Student: The target is guanosine polyphosphate pyrophosphohydrolase from the Rickettsia endosymbiont of Culicoides newsteadi.

Target sequence: MDRKISSKEMVESLWLQGKYDILLIKLCDRIHNMQTIEIKPSEKIKKIIQETKYSFLPLAKYFGSTIENELRQLCLKPKL

Starting nanobody, numbered sequentially: EVQLVESGGGLVQAGGSLRLSCVASGIDFGYKVVAWYRQPPGNERDWVATIGRDRTIYADSVKGRFTVSRDNAKNTLYLQMNSLEPEDTATYYCWDFSGQIWGQGTLVTVSS

Modelled complex:
């Protein structure tokens, strides 16, 4: 078992508890991290994209199409 | 051990409908976040819809055409797909969020 709470565990817990205001803050933090992702090593970029796709994106649409679309596009764009 | 088994895929003409099923064992869908994903040929898996407790959300590309429901007595998740388009051609996966577990997938082919 991990020594700390994973992103998927945190996100699911917030959703099931109905703590959507906190979940929104976490989504905005993730969007910011994704907007600056290209300064990281390429293997870390790949890991962060996979985590975003499977731990954040499935719940993002609750907060509207703008947030979901932005996060999805950040996962799809090639990082130069 | 958690297992997810999708079924109901097939060949359908554009404008048609299909209903997919995902039967779970080893988890109780009533208390989990569960999602549908799809993988078009030659592409990565894309999110389609999520259901958890009493909330269901959909990707914009399928909203209004796809409906997720579940039958807790049968521990089964459903995806009703209407107004199908060739772009909906993909292998559809049901997915357990917390376990990060995929089913085997069921192929949907939409011909024009």
């Amino acid at each position: 078992m991990d020594r700390k709470i994973s992103s998927k565990e945190m996100v699911e817990s917030l959703w099931l508890q109905g703590k959507y205001d906190i979940l929104l803050i976490k989504l905005c933090d993730r969007i910011h991290n994704m907007q600056t992702i290209e300064i990281k090593p390429s293997e870390k970029i790949k890991k962060i994209i996979q985590e975003t796709k499977y731990s954040f994106l499935p719940l993002a649409k609750y907060f509207g199409s703008t947030i979901e679309n932005e996060l999805r596009q950040l996962c799809l764009k090639p990082k130069l | 051990e958690v297992q997810l088994v999708e079924s109901g895929g097939g060949l359908v003409q554009a404008g048609g409908s299909l209903r997919l099923s995902c039967v779970a064992s080893g988890i109780d869908f009533g208390y989990k976040v569960v999602a549908w994903y799809r993988q078009p040929p030659g592409n990565e898996r894309d999110w389609v819809a999520t259901i958890g407790r009493d909330r269901t959300i959909y990707a914009d590309s399928v909203k209004g055409r796809f409906t997720v429901s579940r039958d807790n007595a049968k521990n089964t998740l459903y995806l009703q797909m209407n107004s199908l388009e060739p772009e909906d051609t993909a292998t559809y996966y049901c997915w357990d969020f917390s376990g990060q577990i995929w089913g085997q997938g069921t192929l949907v082919t939409v011909s024009s």

Tutor: The structures here, and the binding outcomes drawn from them, are computed rather than measured.

Student: The first step gives the binder's CDR2 aspartate in place of Thr50 and tyrosine in place of both Gly52 and Arg55. What happens?

Tutor: Predicted binding is much weaker. Thr50 originally hydrogen-bonds to the backbone of target Pro58, and Arg55 rests against target Trp15 and Tyr62. The variant has no reliable pose, so crowding beside that tryptophan is only a guess.

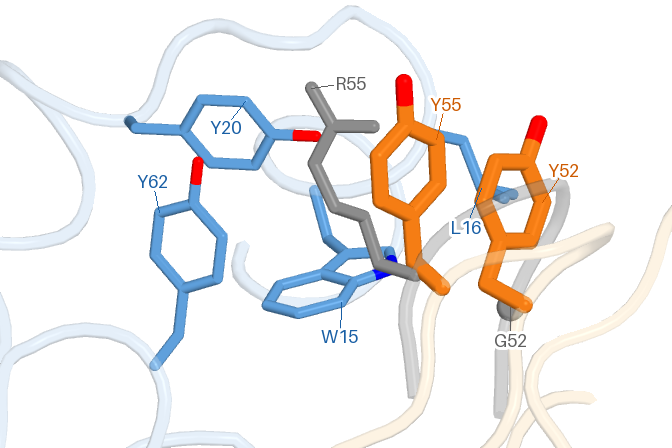
Tyrosine in place of Arg55 and Gly52, on the earlier pose near target Trp15 and Tyr62 (old side chains gray, new orange, target blue). Throughout, dashed lines are the polar contacts of just the one model drawn; a bond that most other predictions lack is treated as absent in the text.

Student: What about isoleucine in place of Val33 and glycine in place of Ser98?

Tutor: This pair is predicted to impair binding severely. Val33 in CDR1 contacts target Glu12, Trp15 and Leu16, while the backbone of Ser98 in CDR3 bonds to target Lys8. No dependable new contacts explain the loss.

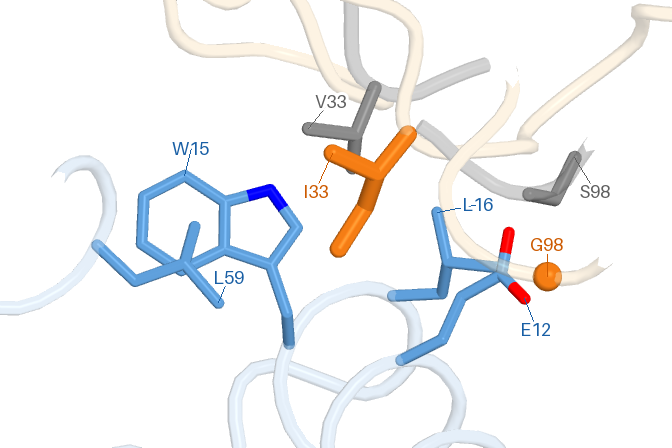
Isoleucine in place of Val33 and glycine in place of Ser98, with target Glu12 and Trp15.

Student: And proline in place of Val33, with glutamate in place of Tyr58?

Tutor: Predicted binding is far weaker, with no trustworthy pose. The original residues make backbone hydrogen bonds to target Glu12 and Lys61, respectively. Proline lacks an amide hydrogen, which might break the first.

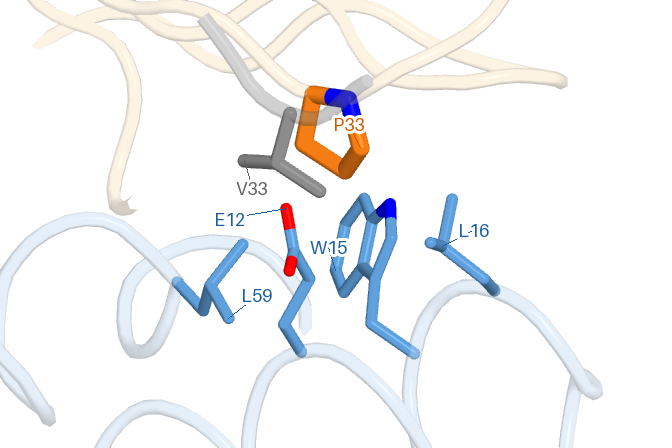
Proline in place of Val33, on the earlier pose near target Glu12.

Student: Glycine in place of Arg53, lysine in place of Arg55 and glycine in place of Ser98?

Tutor: Predicted binding is stronger, making this the running best. Gly53 gives up arginine's hydrogen bond to target Leu16, and Gly98 loses the bond to target Lys8. However, Lys55 reaches target Tyr20 as well as Trp15 and Tyr62, aromatic rings that may suit its long, positively charged side chain. Binder Lys32 also gains a salt bridge with target Glu12. The credit belongs to the combination.

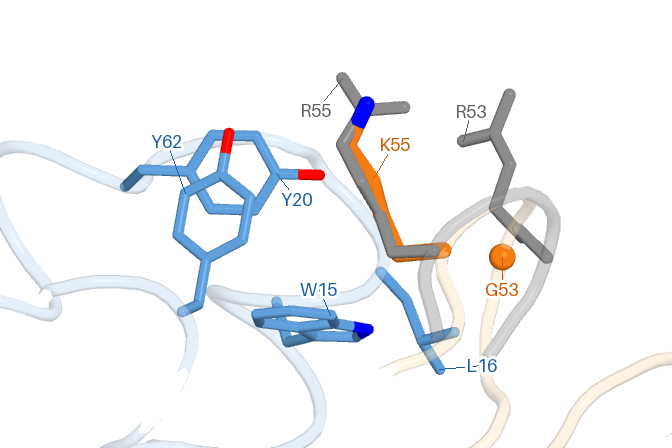
Lysine in place of Arg55 and glycine in place of Arg53, with target Leu16 and Tyr20.

Student: On that design, histidine in place of Val33 and glutamine in place of Ile57?

Tutor: They are predicted to impair binding greatly. Ile57 lies against target Leu59 and Tyr62, and Val33 also meets hydrophobic residues. Polar replacements may suit these poorly, though their placement is uncertain.

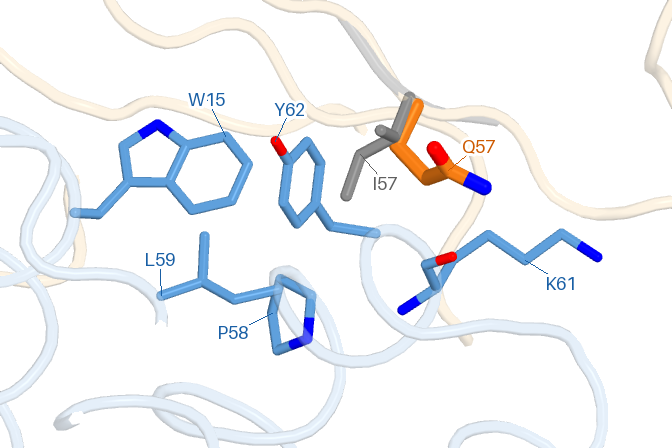
Glutamine in place of Ile57, on the earlier pose near target Leu59 and Tyr62.

Student: Lysine in place of Val33, phenylalanine in place of Ile57 and histidine in place of Ala59?

Tutor: Predicted binding is much weaker, without a credible pose. Ala59 only grazes target Glu68; the other swaps bring charge and bulk to hydrophobic contacts, possibly disrupting them.

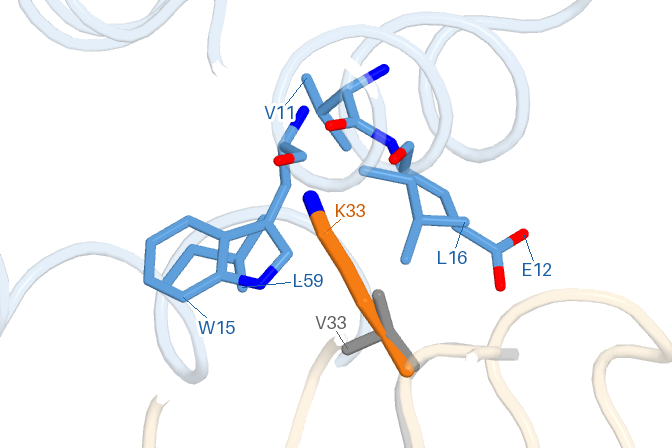
Lysine in place of Val33, on the earlier pose near target Glu12 and Trp15.

Student: How about arginine in place of Gly52, aspartate in place of Gly53 and proline in place of Lys55?

Tutor: These are predicted to impair binding sharply. Gly52's backbone bonds to target Trp15, perhaps leaving little room, and proline lacks lysine's reach. The new arrangement is unresolved.

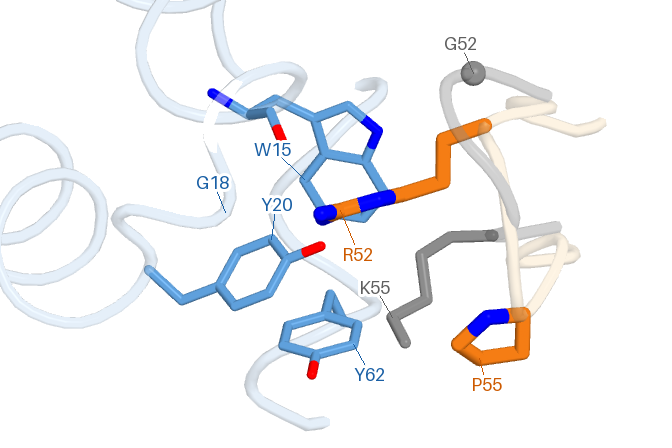
Proline in place of Lys55 and arginine in place of Gly52, on the earlier pose near target Trp15.

Student: Methionine in place of Thr50, leucine in place of Gly52 and arginine in place of Phe97?

Tutor: Far weaker binding is predicted, and no convincing pose emerges. Phe97 contacts a patch including target Pro58 and Leu59, which may disfavor charge. Methionine also lacks threonine's hydrogen-bonding hydroxyl.

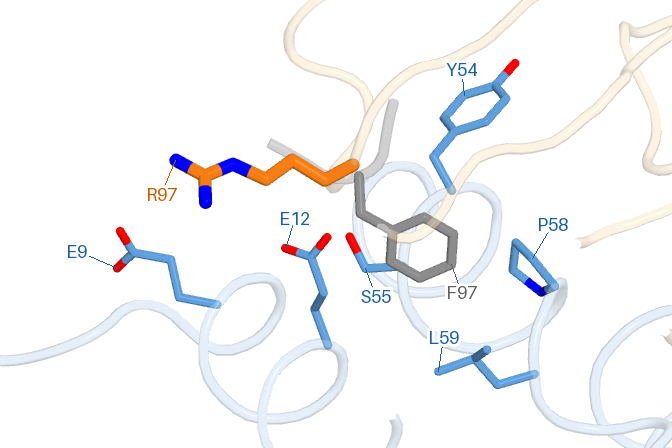
Arginine in place of Phe97, on the earlier pose near target Pro58 and Leu59.

Student: Histidine in place of Tyr31, leucine in place of Val33 and lysine in place of Gly99?

Tutor: Predicted binding is essentially unchanged, so the running best stays. Positions 31 and 99 hardly engage the target before or after, and Leu33 trades target Leu16 for Leu59. Extra packing by Phe97 may offset losses such as Lys32's salt bridge.

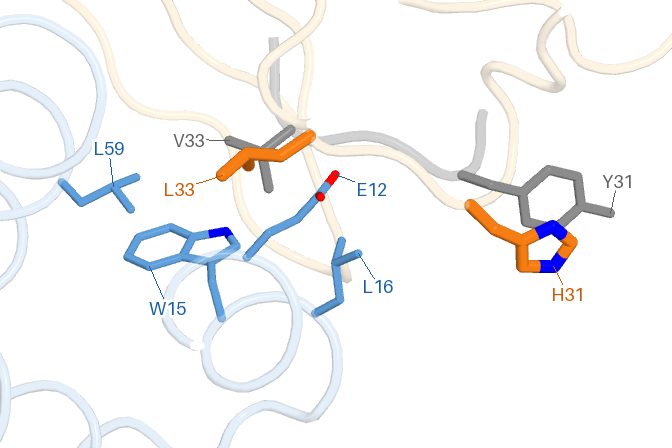
Leucine in place of Val33 and histidine in place of Tyr31, with target Leu16 and Leu59.

Student: Phenylalanine in place of Lys32, proline in place of Gly53 and tyrosine in place of Phe97?

Tutor: Predicted binding is much weaker. The salt bridge to target Glu12 becomes impossible, proline restricts CDR2, and tyrosine adds a hydroxyl to a packed ring. Without a reliable pose, any could be responsible.

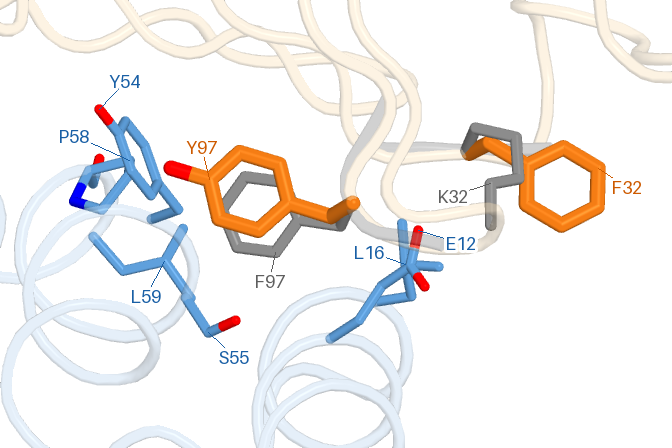
Tyrosine in place of Phe97 and phenylalanine in place of Lys32, on the earlier pose near target Glu12.

Student: What of arginine in place of Lys32, isoleucine in place of Thr50 and serine in place of Gly52?

Tutor: Together they are predicted to impair binding heavily, leaving the pose uncertain. Arginine keeps the charge, so the cause may be the missing hydroxyl near target Pro58 or crowding near target Trp15.

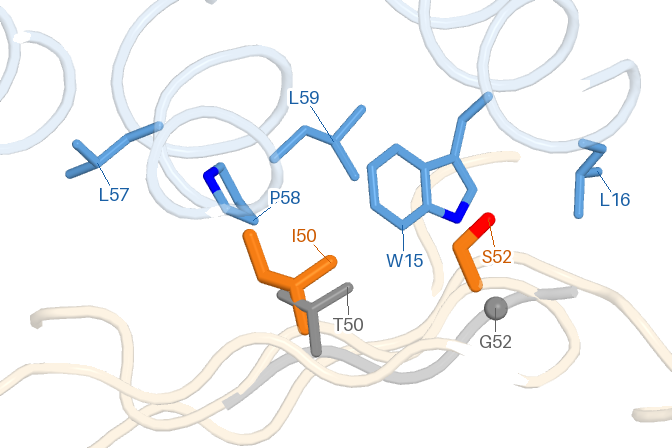
Isoleucine in place of Thr50 and serine in place of Gly52, on the earlier pose near target Trp15 and Pro58.

Student: Histidine in place of Lys32 and isoleucine in place of Val33?

Tutor: Predicted binding is much stronger, and this becomes the running best. His32 makes no lasting contact. Ile33 loses the backbone bond to target Glu12, but keeps valine's packing and adds target Leu59. Binder Trp95 gains contact with target Pro58. Better hydrophobic packing may outweigh the salt bridges lost here and in the framework. Isoleucine also appears in the much weaker second step, so its value seems to depend on the surrounding sequence.

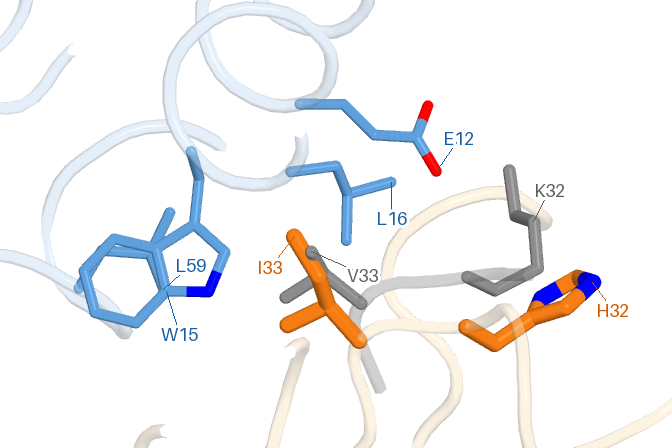
Isoleucine in place of Val33 and histidine in place of Lys32, with target Trp15 and Leu59.

Student: From there, valine in place of Ile33, tryptophan in place of Phe97 and valine in place of Gly98?

Tutor: The set is predicted to impair binding greatly. Trp97 keeps phenylalanine's partners, but Val33 loses target Leu59, and Val98 exchanges a backbone bond with target Lys8 for contact with target Glu9 and Glu12. Thr50's hydrogen bond also goes, suggesting a shifted fit.

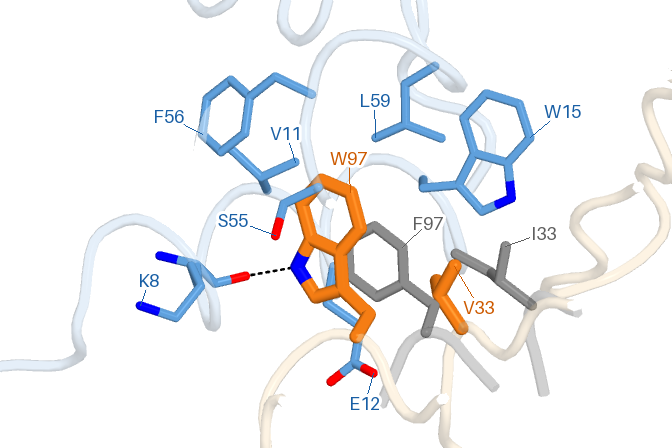
Tryptophan in place of Phe97 and valine in place of Ile33, with target Lys8 and Leu59.

Student: Arginine in place of Gly52 and leucine in place of Phe97?

Tutor: Predicted binding is far weaker, with no dependable pose. Arginine may crowd target Trp15, while leucine may cover target Val11 and Leu59 less well than the ring does.

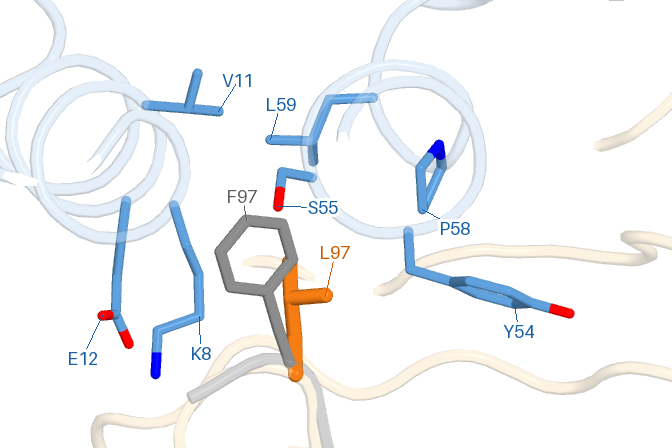
Leucine in place of Phe97, on the earlier pose near target Val11 and Leu59.

Student: Glutamine in place of Tyr31, tyrosine in place of Phe97 and aspartate in place of Gly98?

Tutor: Much weaker binding is predicted. Tyr31 merely brushes target Leu16. The new hydroxyl could disturb packing at 97, and aspartate could repel target Glu12, but the pose is too uncertain to tell.

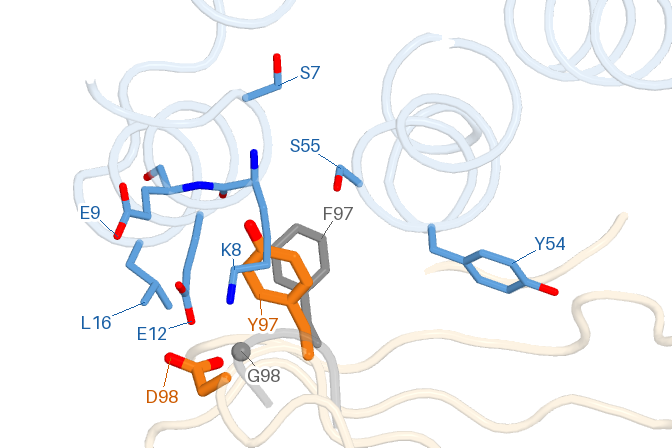
Tyrosine in place of Phe97 and aspartate in place of Gly98, on the earlier pose near target Lys8 and Glu12.

Student: And leucine in place of Ile33, with asparagine in place of Lys55?

Tutor: These swaps are predicted to impair binding severely. Leu33 loses target Leu16, and Asn55 replaces packing against target Tyr20 with a hydrogen bond. Leucine is tolerated in the ninth step, but there it replaces valine, so either swap could matter here.

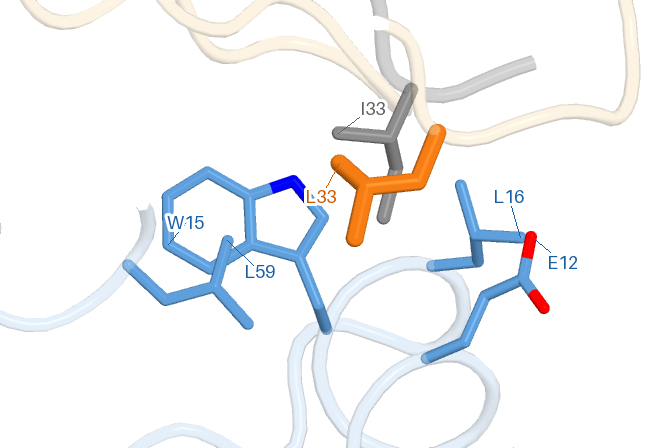
Leucine in place of Ile33, with target Trp15 and Leu16.

Student: Isoleucine in place of Tyr31, phenylalanine in place of Tyr58 and serine in place of Gly98?

Tutor: Predicted binding is far weaker. Position 31 stays peripheral, while 58 and 98 lose backbone bonds to target Lys61 and Lys8, respectively. Ile33 and Ile57 both lose target Leu59, suggesting the binder sits differently.

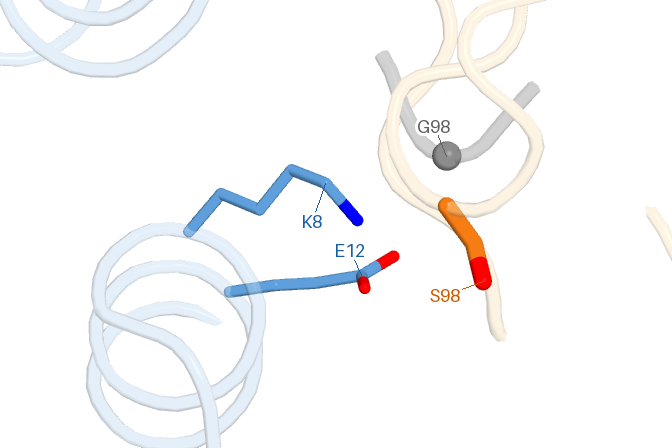
Serine in place of Gly98, with target Lys8 and Glu12.

Student: Which design is best overall?

Tutor: The one from the twelfth step, carrying His32, Ile33, Gly53, Lys55 and Gly98. Its predicted binding is much stronger than the starting design's, with moderate confidence in the interface.

Final sequence: EVQLVESGGGLVQAGGSLRLSCVASGIDFGYHIVAWYRQPPGNERDWVATIGGDKTIYADSVKGRFTVSRDNAKNTLYLQMNSLEPEDTATYYCWDFGGQIWGQGTLVTVSS

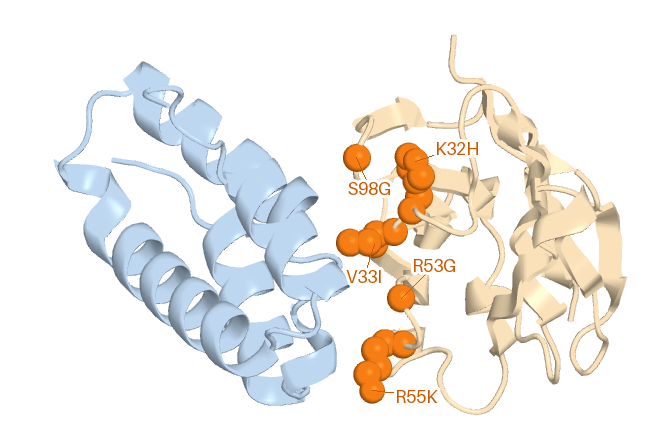
The final complex, with the target pale blue, the binder pale orange and changed side chains as orange spheres.

Student: What does this target want from a binder?

Tutor: The predictions favor hydrophobic packing around target Trp15 and Leu59, supplied by binder Ile33, Ile57 and Phe97, with Lys55 reaching the target's aromatic rings. Binder Tyr37, Trp47, Trp95 and Trp102 cover target Tyr54 and Pro58, though no swap tests them. The favored design also has a hydroxyl at 50 and glycines making backbone bonds at 52 and 98.

The predictions disfavor proline or polar residues at 33, added bulk at 52, and replacements for Thr50, Ile57 or Phe97. Since every step combines swaps, each of these preferences is an inference.